We start from a 66-residue minibinder that sets its strands and the end of a helix against an FxsC-like protein from Micromonosporaceae.

Here is the target: MPNFFLSSAAGDDDSYVRQFFDDLRSRVAAMSADHSAELSFLGTIGSRDAAVPPDMLLRLASCDVFVALTSPRYFRNAACGRQWRIFSDRFRPDGDRSAMLPVAWAVDAATPDFVGTPLTAAQDPPRGLRQLIRLRDLRSTYESFVDELARRIVTVGETAPAPAAEPVGDFSAVPDPFAASSSDPRVHFIVAAAPRQEMDRVRKELVYYGSEARDWAPYLPDTPGSLAGRARQLAADQSLRAEVTALEDVIDHIARARAAHEIVVILCDWWITQLEDYQRLLAEIDRRGLGDTAVLVPASRTDRETMEHLPELRFGLRTTFRQSTRLLQVPLHSDIGTADAFDADLAEVLAEARNRMFRVGGPARSDADEPIVDRPMLHGP

And here is the starting design: MKFLYSKRARSEGENYAILIYDDGDKYVIYLQFSDGEKEVLIIVPKGDQTLEELAEQVIDRYMDPD

Every structure and effect we discuss comes from a prediction model, not from measurement, and real binding may differ.

The binder sits mainly along target residues 127 to 137, a stretch rich in arginine. Its Leu31 rests on target Leu135, and its Phe33 on target Arg130 and Arg134. Around them, binder Glu14, Asp35 and Asp64 pair with target arginines, while backbone hydrogen bonds reach target Arg127, Gln131 and Arg136. This is our first template, meaning the best design so far, from which each candidate is made.

## Candidate 1

We begin with Asp35→Val and Arg61→Trp. In the template, loop residue Asp35 forms salt bridges with target Arg73 and Arg130, and helix residue Arg61 pairs with target Asp137.

Predicted binding strength seems far lower than for the template. No reliable pose emerges. Leaving two arginines without their acidic partner is a plausible cost, although the bulky tryptophan may contribute.

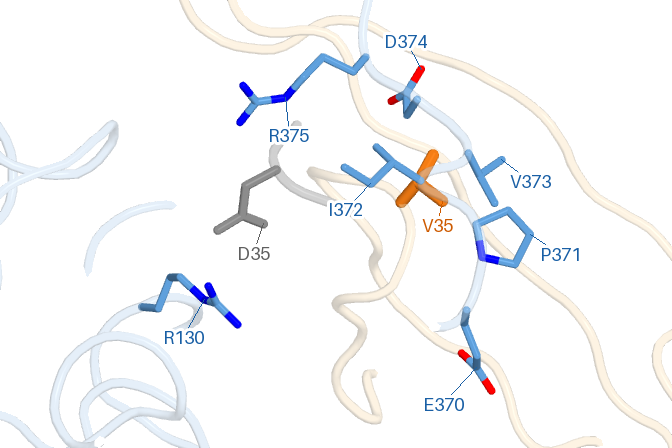
Asp35→Val, overlaid on the template's pose near target Arg130 and Asp374, with the old side chain gray, the new one orange and target residues blue. Each close-up shows one of several predicted models, with close polar atoms joined by dashes; a bond that most other predictions lack is treated as absent in the text.

## Candidate 2

Next come Tyr16→Arg and Glu39→Trp. The binder's Tyr16, on strand 2, lies against target Arg134 and hydrogen-bonds to it. Glu39, on strand 4, touches target Ala106 and hydrogen-bonds to Gln131.

Relative to the template, the pair makes the modelled interaction much weaker. The binder cannot be placed with confidence. Adding positive charge and removing an acid probably suits this arginine-rich surface poorly.

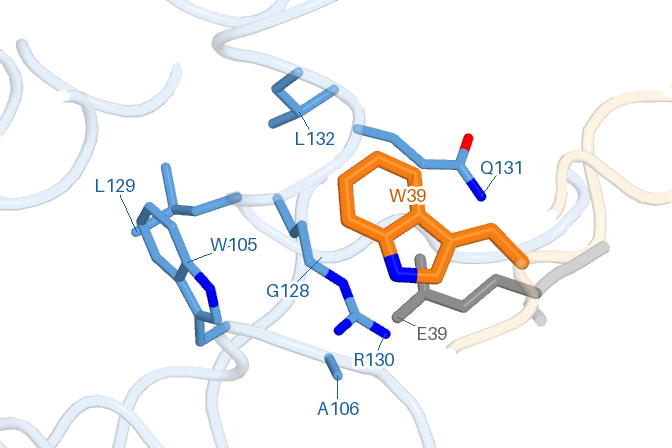
Glu39→Trp, overlaid on the template's pose, with target Ala106, Arg130 and Gln131.

## Candidate 3

Now take Ser34→Asp and Lys38→His. Loop residue Ser34 just grazes target Asp12, while Lys38, on strand 4, pairs with target Glu370.

Together they give a predicted affinity that is roughly conserved, and the template stays. Asp34 sits near the like charge of target Asp12, and His38 finds no steady partner. The pose shifts, however, and binder Ser11 and Tyr62 gain hydrogen bonds to target Arg136 and Arg127, perhaps offsetting the losses.

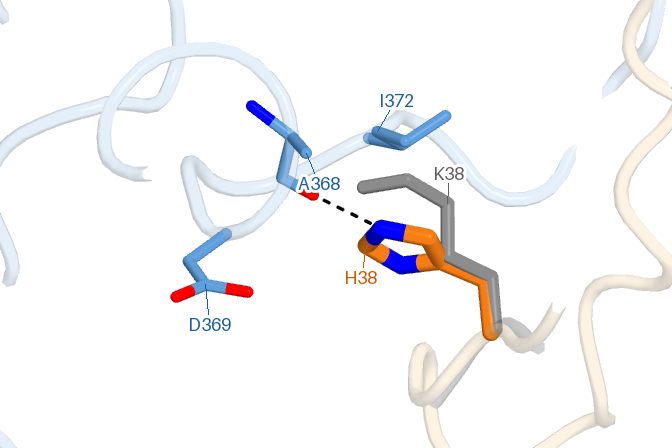
Lys38→His, with target Ala368, Asp369 and Ile372.

## Candidate 4

Here the changes are Arg8→Ser and Tyr16→Ile. Arg8, on strand 1, forms a salt bridge with target Asp374, and binder Tyr16 hydrogen-bonds to target Arg134.

Computed binding strength falls below the template's. Isoleucine still leans on Arg134 but has no hydroxyl to offer, and serine loses steady contact with the target. Either missing polar link could explain the drop.

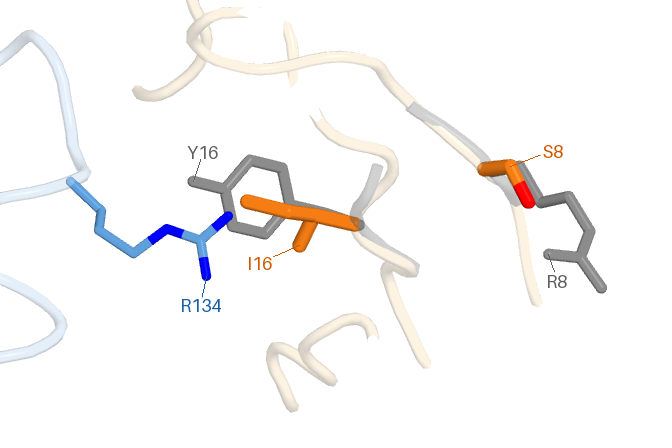
Tyr16→Ile and Arg8→Ser, with target Arg134.

## Candidate 5

This candidate combines Ser34→Arg with Val40→Tyr. Ser34 lightly brushes target Asp12, and Val40, on strand 4, makes a backbone hydrogen bond to target Gln131.

Against the template, the interaction is expected to be far weaker. We have no trustworthy pose to inspect. The tyrosine may be too large, or the arginine unwelcome near the target's own.

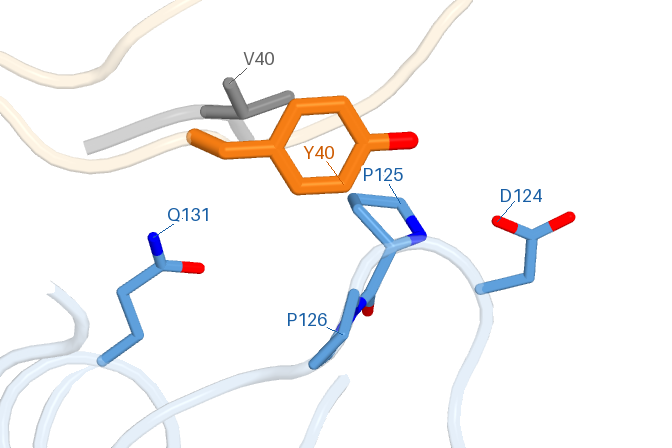
Val40→Tyr, overlaid on the template's pose, with target Pro125 and Gln131.

## Candidate 6

Consider Glu12→Arg and Tyr62→Phe. Loop residue Glu12 has no steady contact. Tyr62, on the helix, rests on target Asp137 and shares a backbone-to-backbone hydrogen bond with Arg136.

Introduced into the binder, these give a predicted affinity that is improved, and both enter the template. In a shifted pose, Phe62 keeps those contacts and adds target Leu135 and Leu138. A ring without a hydroxyl plausibly suits these leucines better. Arg12 merely approaches the like-charged target Arg139, though we cannot separate the two contributions.

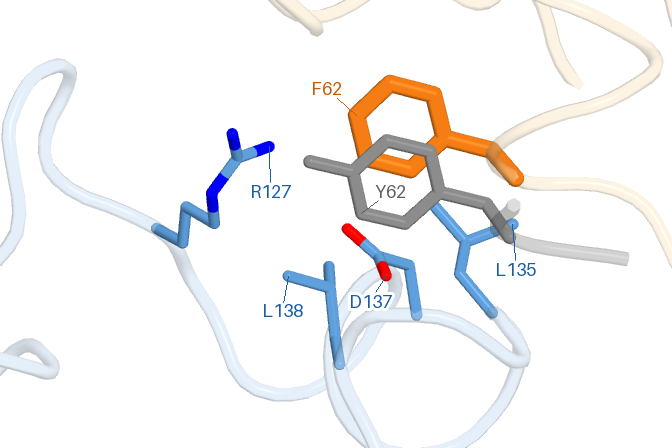
Tyr62→Phe, with target Arg127, Leu135, Asp137 and Leu138.

## Candidate 7

On strand 4, we have Lys38→Gln and Val40→Gln. In this template Lys38 has no steady partner, while Val40 touches target Pro125 and keeps its backbone bond to Gln131.

Modelled binding seems weaker than for the template. Gln40 retains both contacts and Gln38 makes none, so the local contacts explain little. A polar amide may simply match proline less well than valine does.

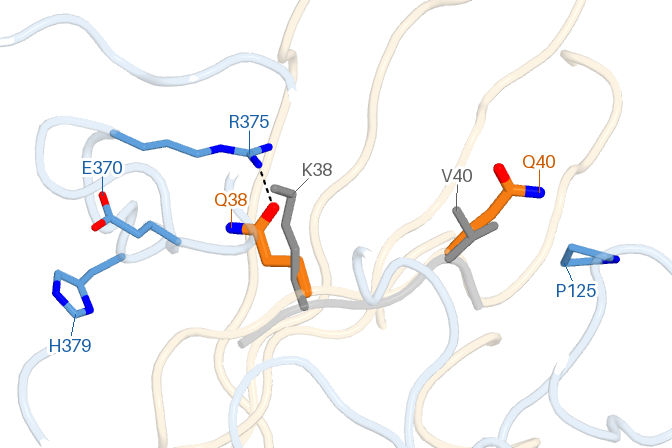
Val40→Gln and Lys38→Gln, with target Pro125 and Glu370.

## Candidate 8

Now a single change, Ser34→Pro, at the loop position that skims target Asp12.

Relative to the template, it makes the predicted interaction stronger, and we carry it forward. The pose shifts, proline only brushes target Arg134, and binder Tyr16 stops packing against that residue. These contacts do not explain the gain; proline may stiffen the loop in a useful shape.

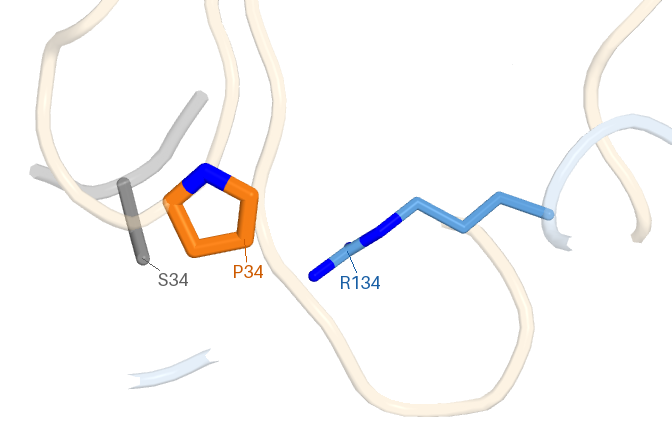
Ser34→Pro, with target Arg134.

## Candidate 9

Next are Glu39→Met and Phe62→Trp. Glu39 now pairs with target Arg130, touches Ala106, and hydrogen-bonds to Gln131 and the Val107 backbone. Phe62 lies against target Leu135, Asp137 and Leu138.

The computed affinity is severely compromised, and no dependable pose remains. Methionine cannot reproduce the glutamate's polar network, and tryptophan may overfill the space by the leucines.

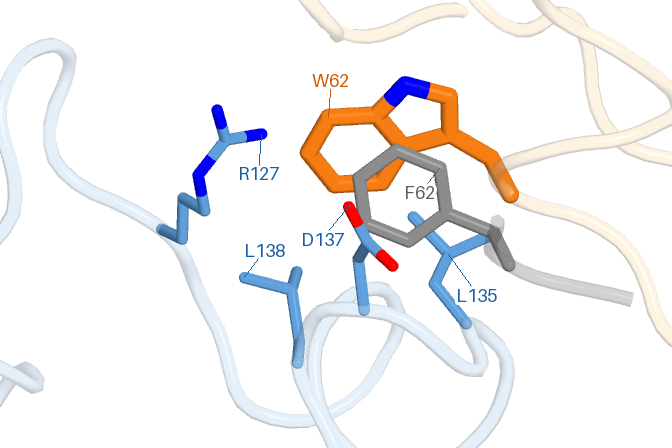
Phe62→Trp, with target Arg127, Leu135, Asp137 and Leu138.

## Candidate 10

We turn to Glu14→Lys and Leu41→Ala. Glu14, on strand 2, pairs with target Arg134 and hydrogen-bonds to the target's Tyr16. Leu41, on strand 4, makes a backbone hydrogen bond to target Arg127.

Expected binding strength is far below the template's, and the binder's placement is uncertain. Lysine probably turns attraction to Arg134 into repulsion. Alanine could keep a backbone bond, but might support the strand less well.

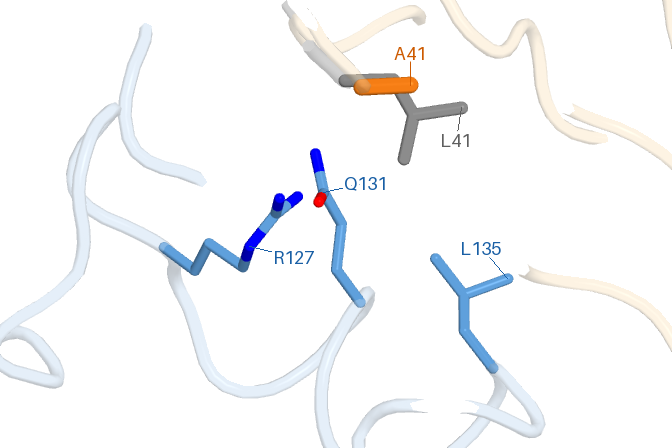
Leu41→Ala, overlaid on the template's pose, with target Arg127, Gln131 and Leu135.

## Candidate 11

Here Glu14→Gln accompanies Arg61→Met. The original residues form salt bridges with target Arg134 and Asp137, respectively.

Compared with the template, the pair makes the modelled interaction much weaker. Both bridges disappear as the pose shifts. Gln14 hydrogen-bonds to the backbone of target Asp12 instead, and Met61 scarcely reaches target Arg136 and Asp137. Alongside candidate 10, this suggests that position 14 needs its acid, though neither candidate isolates it.

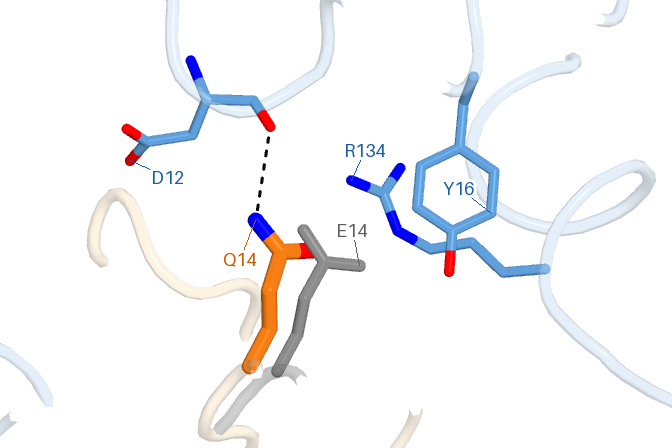
Glu14→Gln, with target Asp12, Tyr16 and Arg134.

## Candidate 12

Now take Phe33→Asp alone. This ring, on strand 3, lies against target Arg130 and Arg134.

Introduced into the binder, it gives a predicted affinity that is sharply reduced, with no convincing pose. An acid might look a natural partner for two arginines, but they also offer flat faces and long hydrocarbon stems, which apparently call for a ring here.

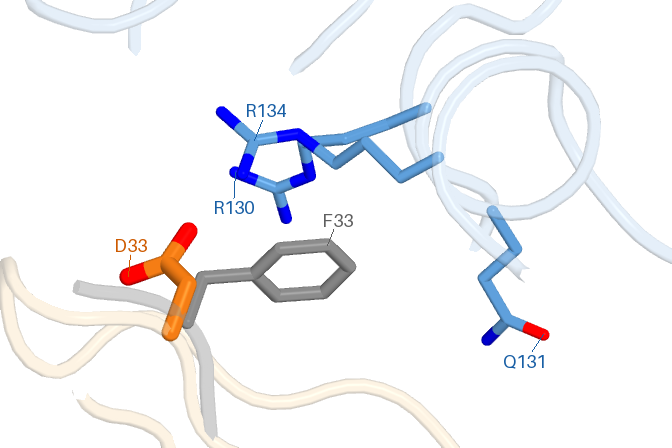
Phe33→Asp, overlaid on the template's pose, with target Arg130, Gln131 and Arg134.

## Candidate 13

This candidate joins Phe33→Trp to Arg61→Gln. Phe33 rests on those same two arginines, and Arg61 touches and pairs with target Asp137.

Predicted binding strength seems higher than for the template, so both changes stay. Trp33 keeps the arginines and adds target Gln131 and Leu135, while Gln61 gives up the salt bridge. In the shifted pose, binder Phe3 and Tyr21 also reach target Pro221. The broader ring is a plausible reason, although the changes come together.

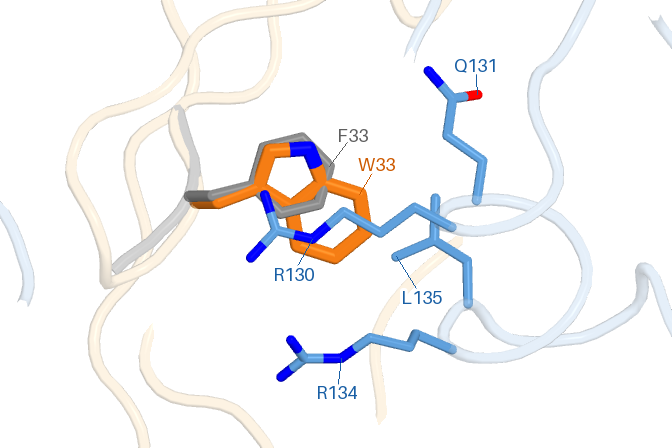
Phe33→Trp, with target Arg130, Gln131, Arg134 and Leu135.

## What the target asks of a binder

The best design overall is candidate 13: MKFLYSKRARSRGENYAILIYDDGDKYVIYLQWPDGEKEVLIIVPKGDQTLEELAEQVIDQFMDPD

It carries Glu12→Arg, Phe33→Trp, Ser34→Pro, Arg61→Gln and Tyr62→Phe. Its interface is confidently modelled, and it is predicted to bind far better than the start.

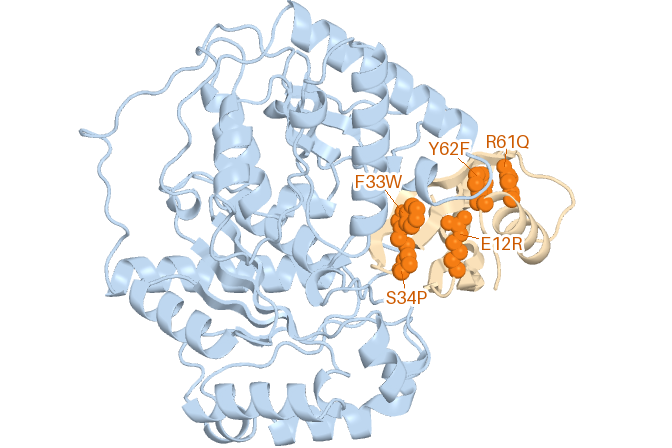
The whole final complex, with the target pale blue, the binder pale orange and side chains that differ from the start as orange spheres.

The predictions favor a broad aromatic at binder position 33, against target Arg130 and Arg134, and phenylalanine at 62, beside target Leu135 and Leu138. Around these, they favor acids at binder positions 14, 35 and 39, tyrosine at 16, proline at 34 and a compact valine at 40. The salt bridge from position 61 appears dispensable.

They disfavor trading the ring at 33 for aspartate. With less certainty, since those changes come in pairs, they also argue against removing or reversing the three acids, crowding position 40, or enlarging position 62 to tryptophan.